The target is an HNH endonuclease signature motif containing protein from Pseudomonadota.

Target sequence: MQPGSWRTSAQTSGQRGYDYRWQKARAAYLRLHPYCVYCLRDARIEAAGLADVIVECAERALPVPYGNVVDHIVAHRGDHGLFWDESNWQTLCQTHHSRDKQRQENAA

Starting minibinder sequence: SKIFRRISKQLSNTAYRGKAYINDDDDADDDDDDEIIEAIKLFLSIVLETFGKFFSRLIKSLLNQ

Folding the sequences together gives this model.
Amino acid sequence: MQPGSWRTSAQTSGQRGYDYRWQKARAAYLRLHPYCVYCLRDARIEAAGLADVIVECAERALPVPYGNVVDHIVAHRGDHGLFWDESNWQTLCQTHHSRDKQRQENAA
Amino acid sequence: SKIFRRISKQLSNTAYRGKAYINDDDDADDDDDDEIIEAIKLFLSIVLETFGKFFSRLIKSLLNQ
């Protein structure tokens, strides 16, 4: 057995284009949806717009709840339609993303 | 005011986050140029809307006193 003979970054030409497309879409989504939805819920921030959240946080002396992960609400299981459907995306911070993964594992 | 300073700090952080979501290589790829322009447009609209909302709320507060 040769445990180092396969490459974790080895990709078909389609896979390399797919990774680039995803990273670009993820970055664009985060610019438009920069706030963790669970942080917004937990802080009871009802503002929906980008500026509205900033103003509310400033008024309440709260940190703006930036996220950094684009999460799929419904597991896509390789389904291209679910993977690329922006209504199936949400922004999470790393903490909530890790909790959500832990909760899913515990429920399995 | 304290609220004005908080808004200014949050807008600076928003600008920083916008740069982090853009490729930090300034290579002359057309996609990168368009992405930077769109990020700048978004940031400027957030700045204008944020201060507009702040001043609108401030004015309403003064008129209700």
């Amino acid at each position: 057995m040769q445990p180092g003979s396969w490459r974790t970054s080895a990709q078909t030409s389609g896979q390399r284009g797919y990774d680039y497309r995803w990273q670009k879409a993820r970055a664009a989504y985060l610019r438009l949806h920069p706030y963790c939805v669970y942080c917004l819920r937990d802080a009871r921030i009802e503002a929906a717009g980008l500026a509205d959240v900033i103003v509310e946080c400033a008024e309440r002396a709260l940190p703006v709840p930036y996220g950094n992960v684009v999460d799929h609400i419904v597991a896509h299981r390789g389904d291209h339609g679910l993977f690329w459907d922006e209504s199936n995306w949400q922004t999470l911070c790393q903490t909530h993303h890790s909790r959500d993964k832990q909760r899913q594992e515990n429920a399995a | 005011s304290k609220i004005f300073r908080r808004i200014s700090k949050q807008l600076s952080n928003t600008a920083y986050r916008g740069k982090a979501y853009i490729n930090d290589d300034d290579d002359a790829d057309d996609d990168d140029d368009d992405e930077i322009i769109e990020a700048i447009k978004l940031f400027l609209s957030i700045v204008l809307e944020t201060f507009g909302k702040f001043f609108s709320r401030l004015i309403k507060s003064l008129l209700n006193q």

All structures and binding outcomes here are computed, not measured.

The first step applies Q10R/D29A to the starting binder, and predicted binding appears compromised. In the template, meaning the best design so far, Gln10 of the first helix packs against the target's Ile54 and Val64, while the binder's loop residue Asp29 makes no lasting contact. A long, charged arginine may suit this nonpolar patch poorly, but the variant has no reliable pose to check. Both mutations are dropped.

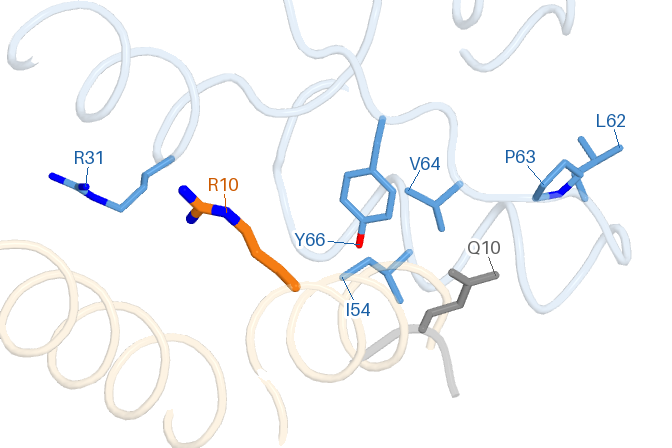
Q10R overlaid on the template's pose near target Ile54 and Val64, with the old side chain gray, the new one orange and target residues blue. In every panel, a dashed line is a polar contact in that particular model; the text follows the consensus of the predictions, so the two can differ.

For R6V/A39G, the predicted verdict is a severely impaired binder. The template's Arg6 hydrogen bonds to the backbone of target Ala58 and lies against Ala58 and Ala61. Valine's side chain cannot make that bond, and glycine may loosen the second helix, where Ala39 only grazes target Arg31. The variant cannot be placed with confidence, and either mutation could be responsible.

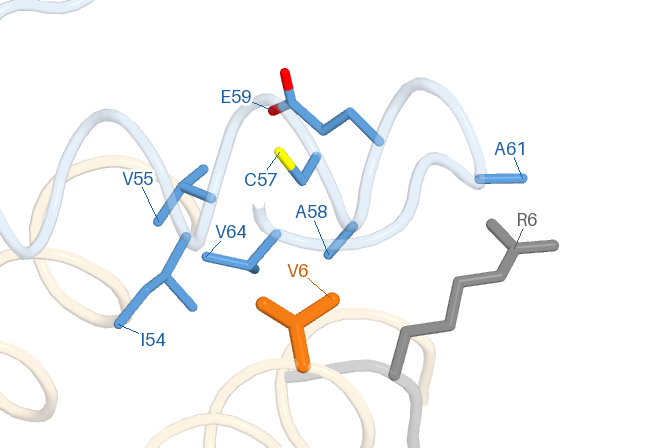
R6V overlaid on the template's pose, with target Ala58, Glu59 and Ala61.

Consider Q10R/A28D/I46T. Predicted affinity falls far below the template's, and no dependable pose emerges. Arginine again displaces the binder's Gln10, Ile46 becomes a smaller, more polar residue where it meets target Leu50, and the loop gains another acid at a position without steady contact. The loss cannot be assigned to any one of them.

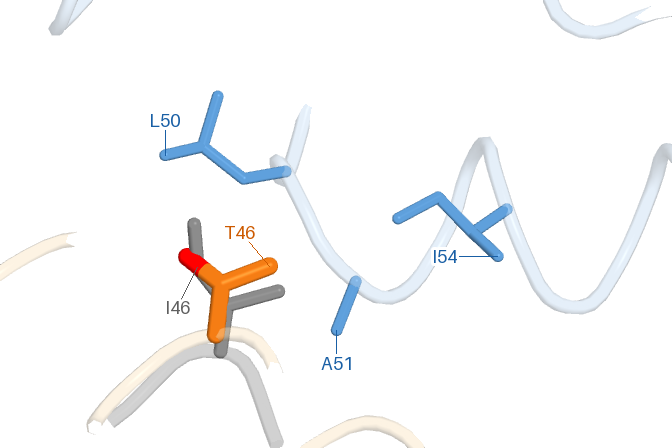
I46T beside target Leu50, Ala51 and Ile54.

In the calculation, Q10R/T14H appears to weaken binding. The template's Thr14 hydrogen bonds to target Tyr66. Histidine can also form hydrogen bonds, but the variant's placement is too uncertain to show whether it does. Three different combinations containing Arg10 have now lost ground, which casts suspicion on that residue.

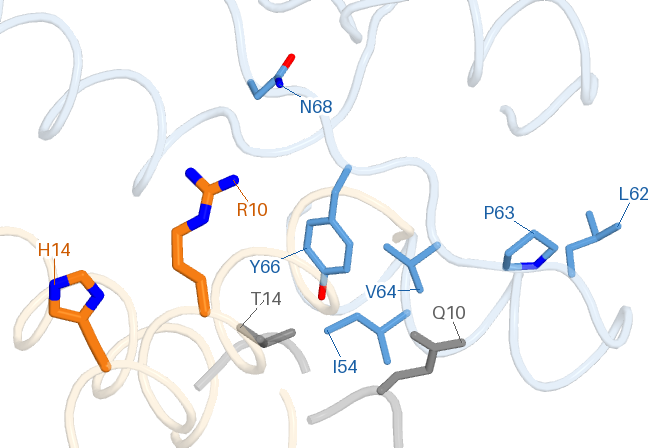
Q10R and T14H overlaid on the template's pose, near target Ile54, Val64 and Tyr66.

The modelled verdict on I7F/N13M/R57N is an impaired binder. In the template, Ile7 rests on target Ala58, Asn13 brushes target Tyr66, and Arg57 lies along target Val55 and Glu59, forming a salt bridge with the latter. Asparagine has neither the charge nor the reach for that bridge, and phenylalanine may crowd Ala58. With no trustworthy pose, both explanations remain inferences.

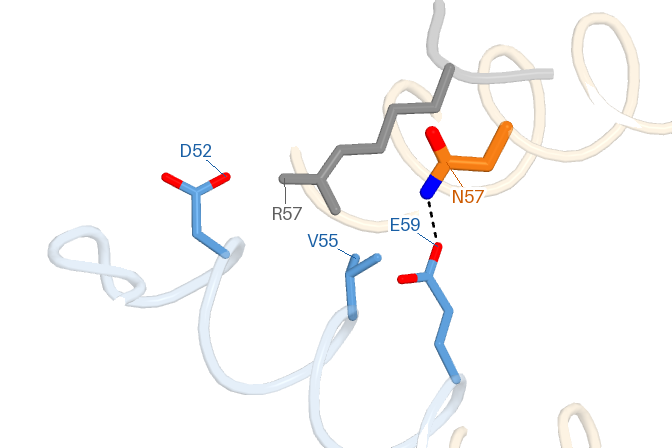
R57N with target Asp52, Val55 and Glu59.

With L11V/R17M/I46Y, expected affinity is sharply lowered. The binder's Leu11 lightly touches target Ile54, Arg17 packs against target Tyr66, and Ile46 meets target Leu50. The mutations shorten the first side chain, remove a positive charge beside an aromatic ring, and put a bulky ring at the third site. No clear binding arrangement remains, and the starting design stays the template.

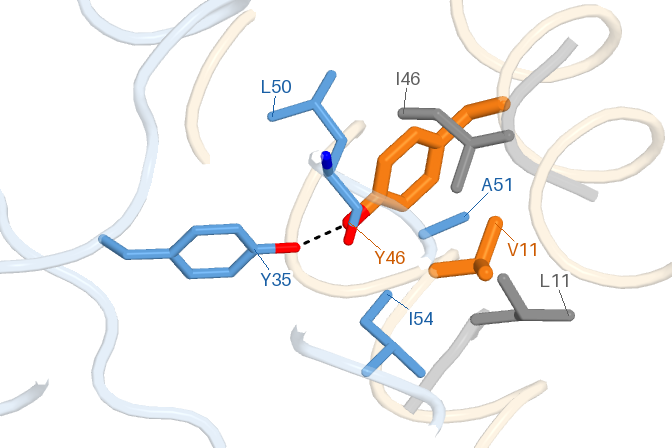
I46Y and L11V near target Tyr35, Leu50, Ala51 and Ile54.

A39Y/R57Y appears to compromise binding in the model, leaving the pose unresolved. Tyrosine adds considerable bulk where the binder's Ala39 scarcely reaches target Arg31, and at position 57 it gives up the salt bridge to target Glu59. Both neutral replacements for Arg57 accompany a loss, which suggests that its charge matters, though neither is tested alone.

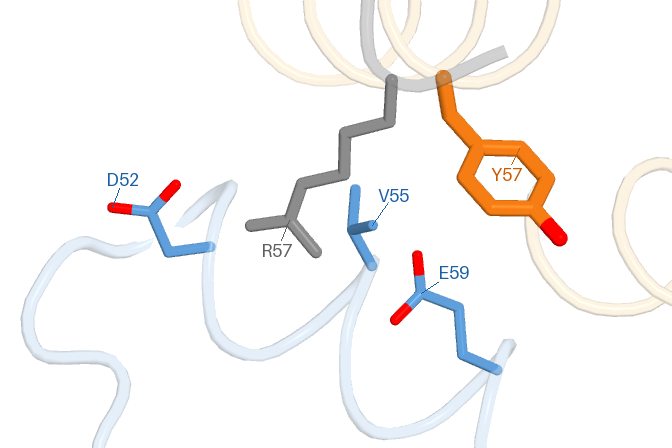
R57Y beside target Asp52, Val55 and Glu59.

N13E/E35Q/E49R receives the predicted verdict of a greatly impaired binder. The template's Glu35 forms a salt bridge with target Arg31, which glutamine cannot retain, and position 13 becomes acidic near target Tyr66. The binder's Glu49 touches target Ala51 and sits near the like charge of target Asp52, so arginine might seem a natural partner there. The variant has no settled pose, and charge pairing alone does not explain the result.

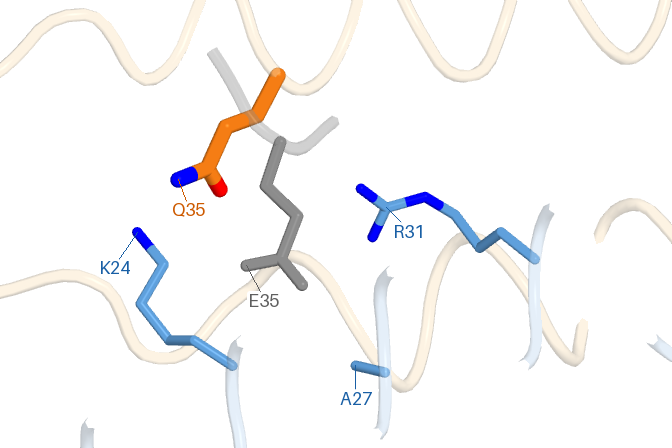
E35Q with target Lys24, Ala27 and Arg31.

Consider Y21F/E49I. Predicted affinity is neither appreciably raised nor lowered. The binder's Tyr21 packs on target Leu30 and Arg31 and hydrogen bonds to the backbone of Gly67. Phe21 loses that bond, settles against Ala27 and Leu30, and makes a backbone hydrogen bond with Arg31, while the binder's Arg17 takes over the bond to Gly67. Ile49 keeps the contact with target Ala51 without a like charge beside Asp52. Gains and losses may cancel, and the template is unchanged.

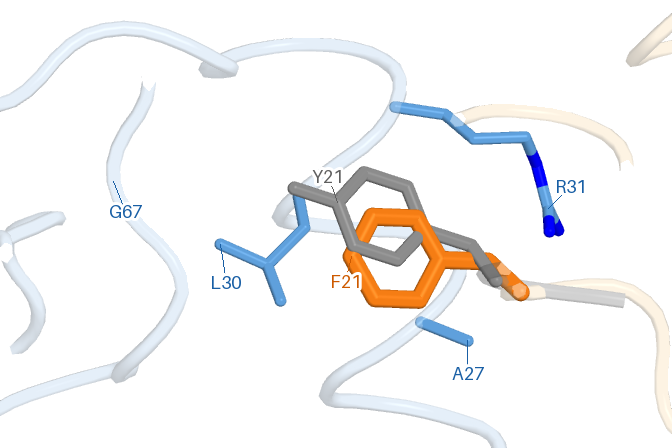
Y21F among target Ala27, Leu30, Arg31 and Gly67.

By the calculation, T14H/I46T/L58M appears to boost binding greatly. Like the threonine it replaces, the binder's His14 hydrogen bonds to target Tyr66, but its ring also packs against Tyr66 and Ile54. Thr46 still meets target Leu50, and position 58 has no steady contact before or after. Elsewhere, the binder's Gln10 gains contact with target Ala58, and its Leu42 with target Leu50.

Added packing around a preserved hydrogen bond is a plausible source of the gain, although no mutation is isolated. His14 and Thr46 each occurred earlier alongside Arg10, so those losses look more likely to stem from the arginine. All three mutations enter the new template.

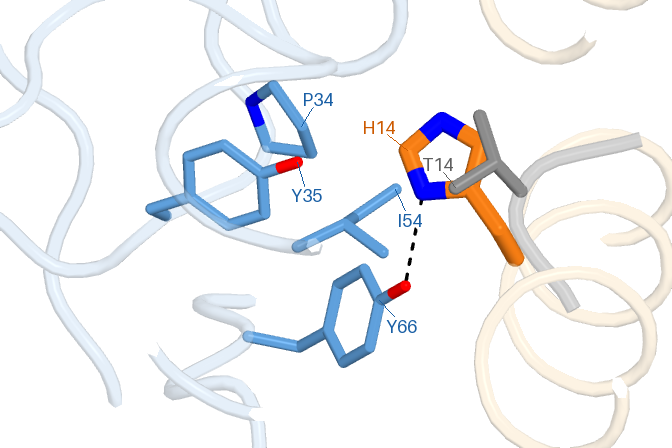
T14H with target Pro34, Tyr35, Ile54 and Tyr66.

On this template, the computed verdict for Q10R/D31G/A39D is a much poorer binder, with no credible pose. The template's Gln10 packs among target Ile54, Ala58 and Val64 and hydrogen bonds to the backbone of Leu62, a fit that arginine may be too long to reproduce. Glycine also removes the salt bridge between the binder's Asp31 and target Lys24, and Asp39 introduces a charge near target Arg31. The mutations are discarded.

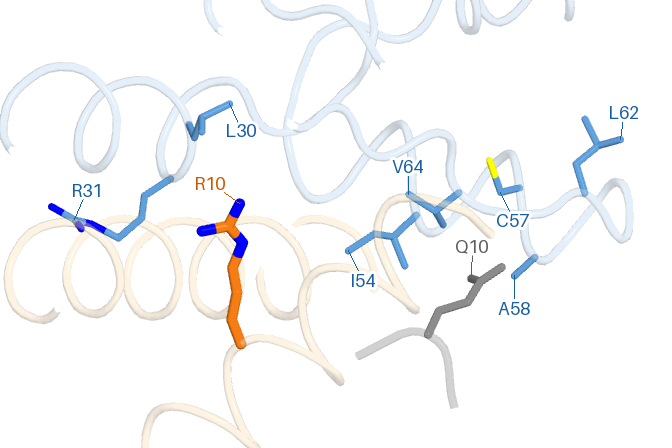
Q10R overlaid on the template's pose, among target Ile54, Ala58, Leu62 and Val64.

Under L42T/K53S, predicted affinity drops steeply and the pose becomes uncertain. The binder's Leu42 fits against target Arg31, Leu32 and Leu50, while its Lys53 lies on target Ala51 and Asp52 and forms a salt bridge with Asp52. Two short polar side chains probably sacrifice both the hydrophobic packing and the ion pair, in unknown shares.

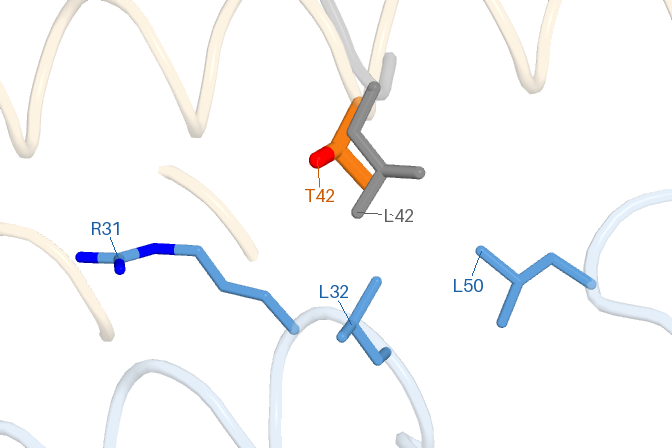
L42T facing target Arg31, Leu32 and Leu50.

In the model, G18Q/E35V appears to strengthen binding. The binder's Gly18 has no steady contact, whereas Gln18 packs on target Arg31 and hydrogen bonds to its backbone. Val35 gives up the glutamate's salt bridge and only skims Arg31, and the binder's Tyr21 gains contact with target Pro34. The new contacts, perhaps helped by replacing a glycine within a helix, seem to outweigh the lost ion pair. Both mutations pass into the template.

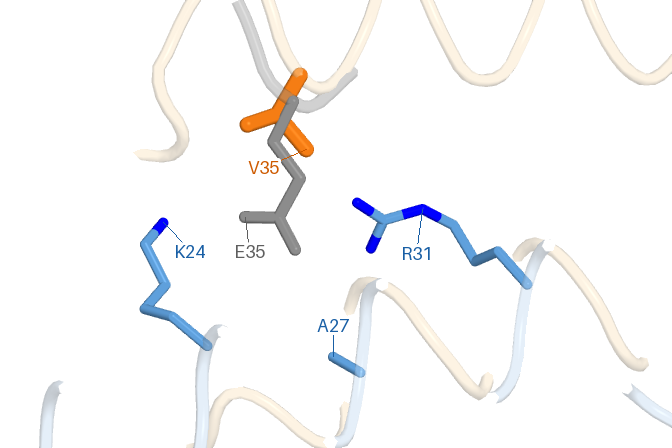
E35V near target Lys24, Ala27 and Arg31.

For I7R/R17K, the predicted verdict is a badly impaired binder that cannot be reliably positioned. Arginine brings charge to the nonpolar contact between the binder's Ile7 and target Ala58. Lysine preserves the charge of the binder's Arg17 but lacks its flat guanidinium group, which may suit the ring of target Tyr66. Each position has now been replaced twice amid losses, always with other mutations present.

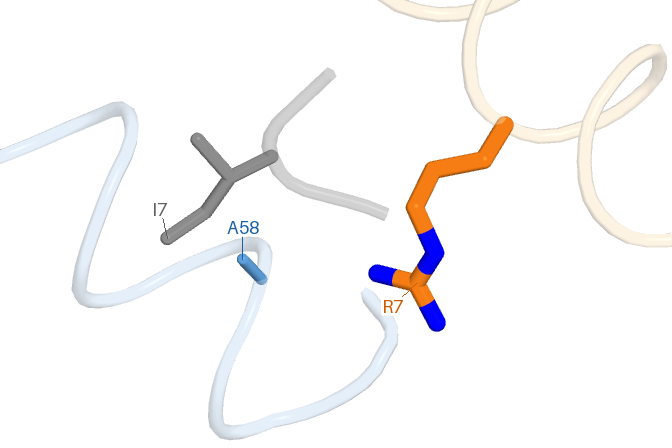
I7R overlaid on the template's pose, beside target Ala58.

Take Y21F/D24A/L42K. Modelled affinity is far lower than the template's. Phe21 stays against target Leu30 and Arg31 but loses the tyrosine's packing on Pro34 and its hydrogen bonds to the backbone of Pro34 and Gly67. Ala24 loses the aspartate's salt bridge to target Arg26. Lys42 only grazes target Leu32, where leucine packed against Arg31, Leu32 and Leu50.

The binder's His14 also stops packing on target Tyr66, and its Lys53 on target Ala51. Since Phe21 was tolerated in an earlier combination, the other mutations may matter more, although the tyrosine has more contacts to lose in this template.

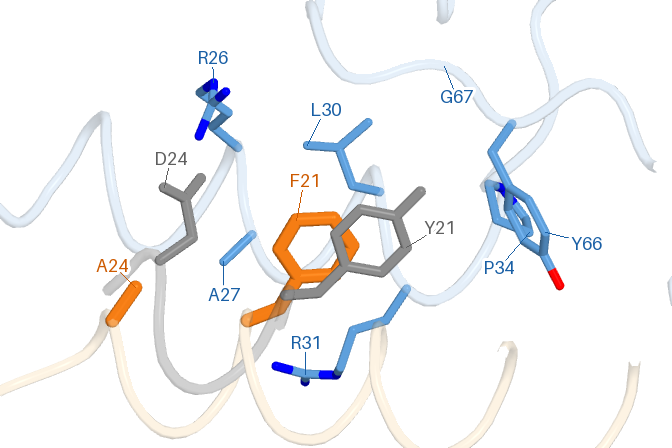
Y21F and D24A with target Arg26, Leu30, Arg31, Pro34 and Gly67.

L11F/E49D/K53Q appears, in the calculation, to compromise binding severely, and yields no dependable pose. Phenylalanine may crowd target Ile54, against which the binder's Leu11 now packs. Asp49 keeps a negative charge near target Asp52, while Gln53 removes the positive charge that paired with it. That leaves a likely repulsion uncompensated, and the template is retained.

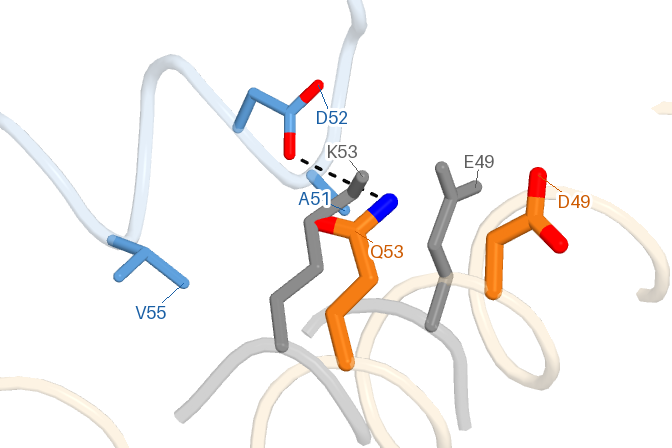
K53Q and E49D beside target Ala51, Asp52 and Val55.

The best design overall carries T14H/G18Q/E35V/I46T/L58M. It has a confidently modelled interface and is predicted to bind far better than the starting design.

Final sequence: SKIFRRISKQLSNHAYRQKAYINDDDDADDDDDDVIIEAIKLFLSTVLETFGKFFSRMIKSLLNQ

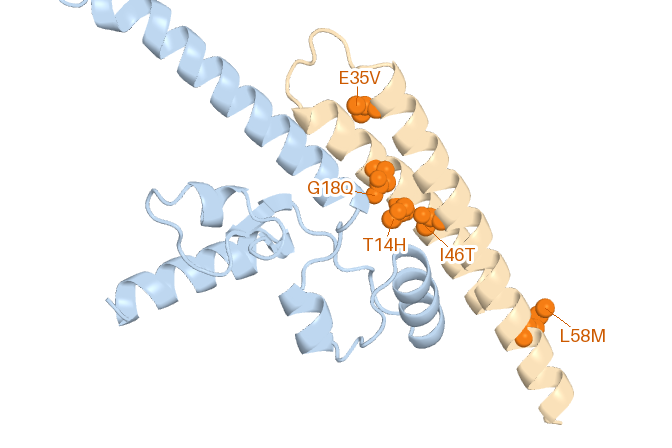
The final complex, with the target pale blue, the binder pale orange and the side chains that differ from the start as orange spheres.

The predictions favor a binder whose two helices cover the target's nonpolar surface and hydrogen bond to its exposed backbone. On the first helix, that means aliphatic residues at 3, 7 and 11 against target Ala58 and Ile54, with Arg6 and Gln10 reaching the backbone of target Ala58 and Leu62. Further along, the binder's His14 and Arg17 meet target Tyr66, its Gln18 engages target Arg31, and an aromatic ring at 21, preferably tyrosine, lies by target Leu30 and Pro34.

On the second helix, the predictions favor leucine at 42 against target Leu32 and Leu50, and modest threonines at 46 and 50 against Leu50 and Ile54. Charges pair the binder's Lys53, Arg57 and Asp24 with target Asp52, Glu59 and Arg26, whereas the salt bridge from binder position 35 seems dispensable. The choices to avoid are arginine at 10, polar or charged residues at 42, and loss of the positive charge at 53 or 57, with the caution that every mutation was judged in combination with others.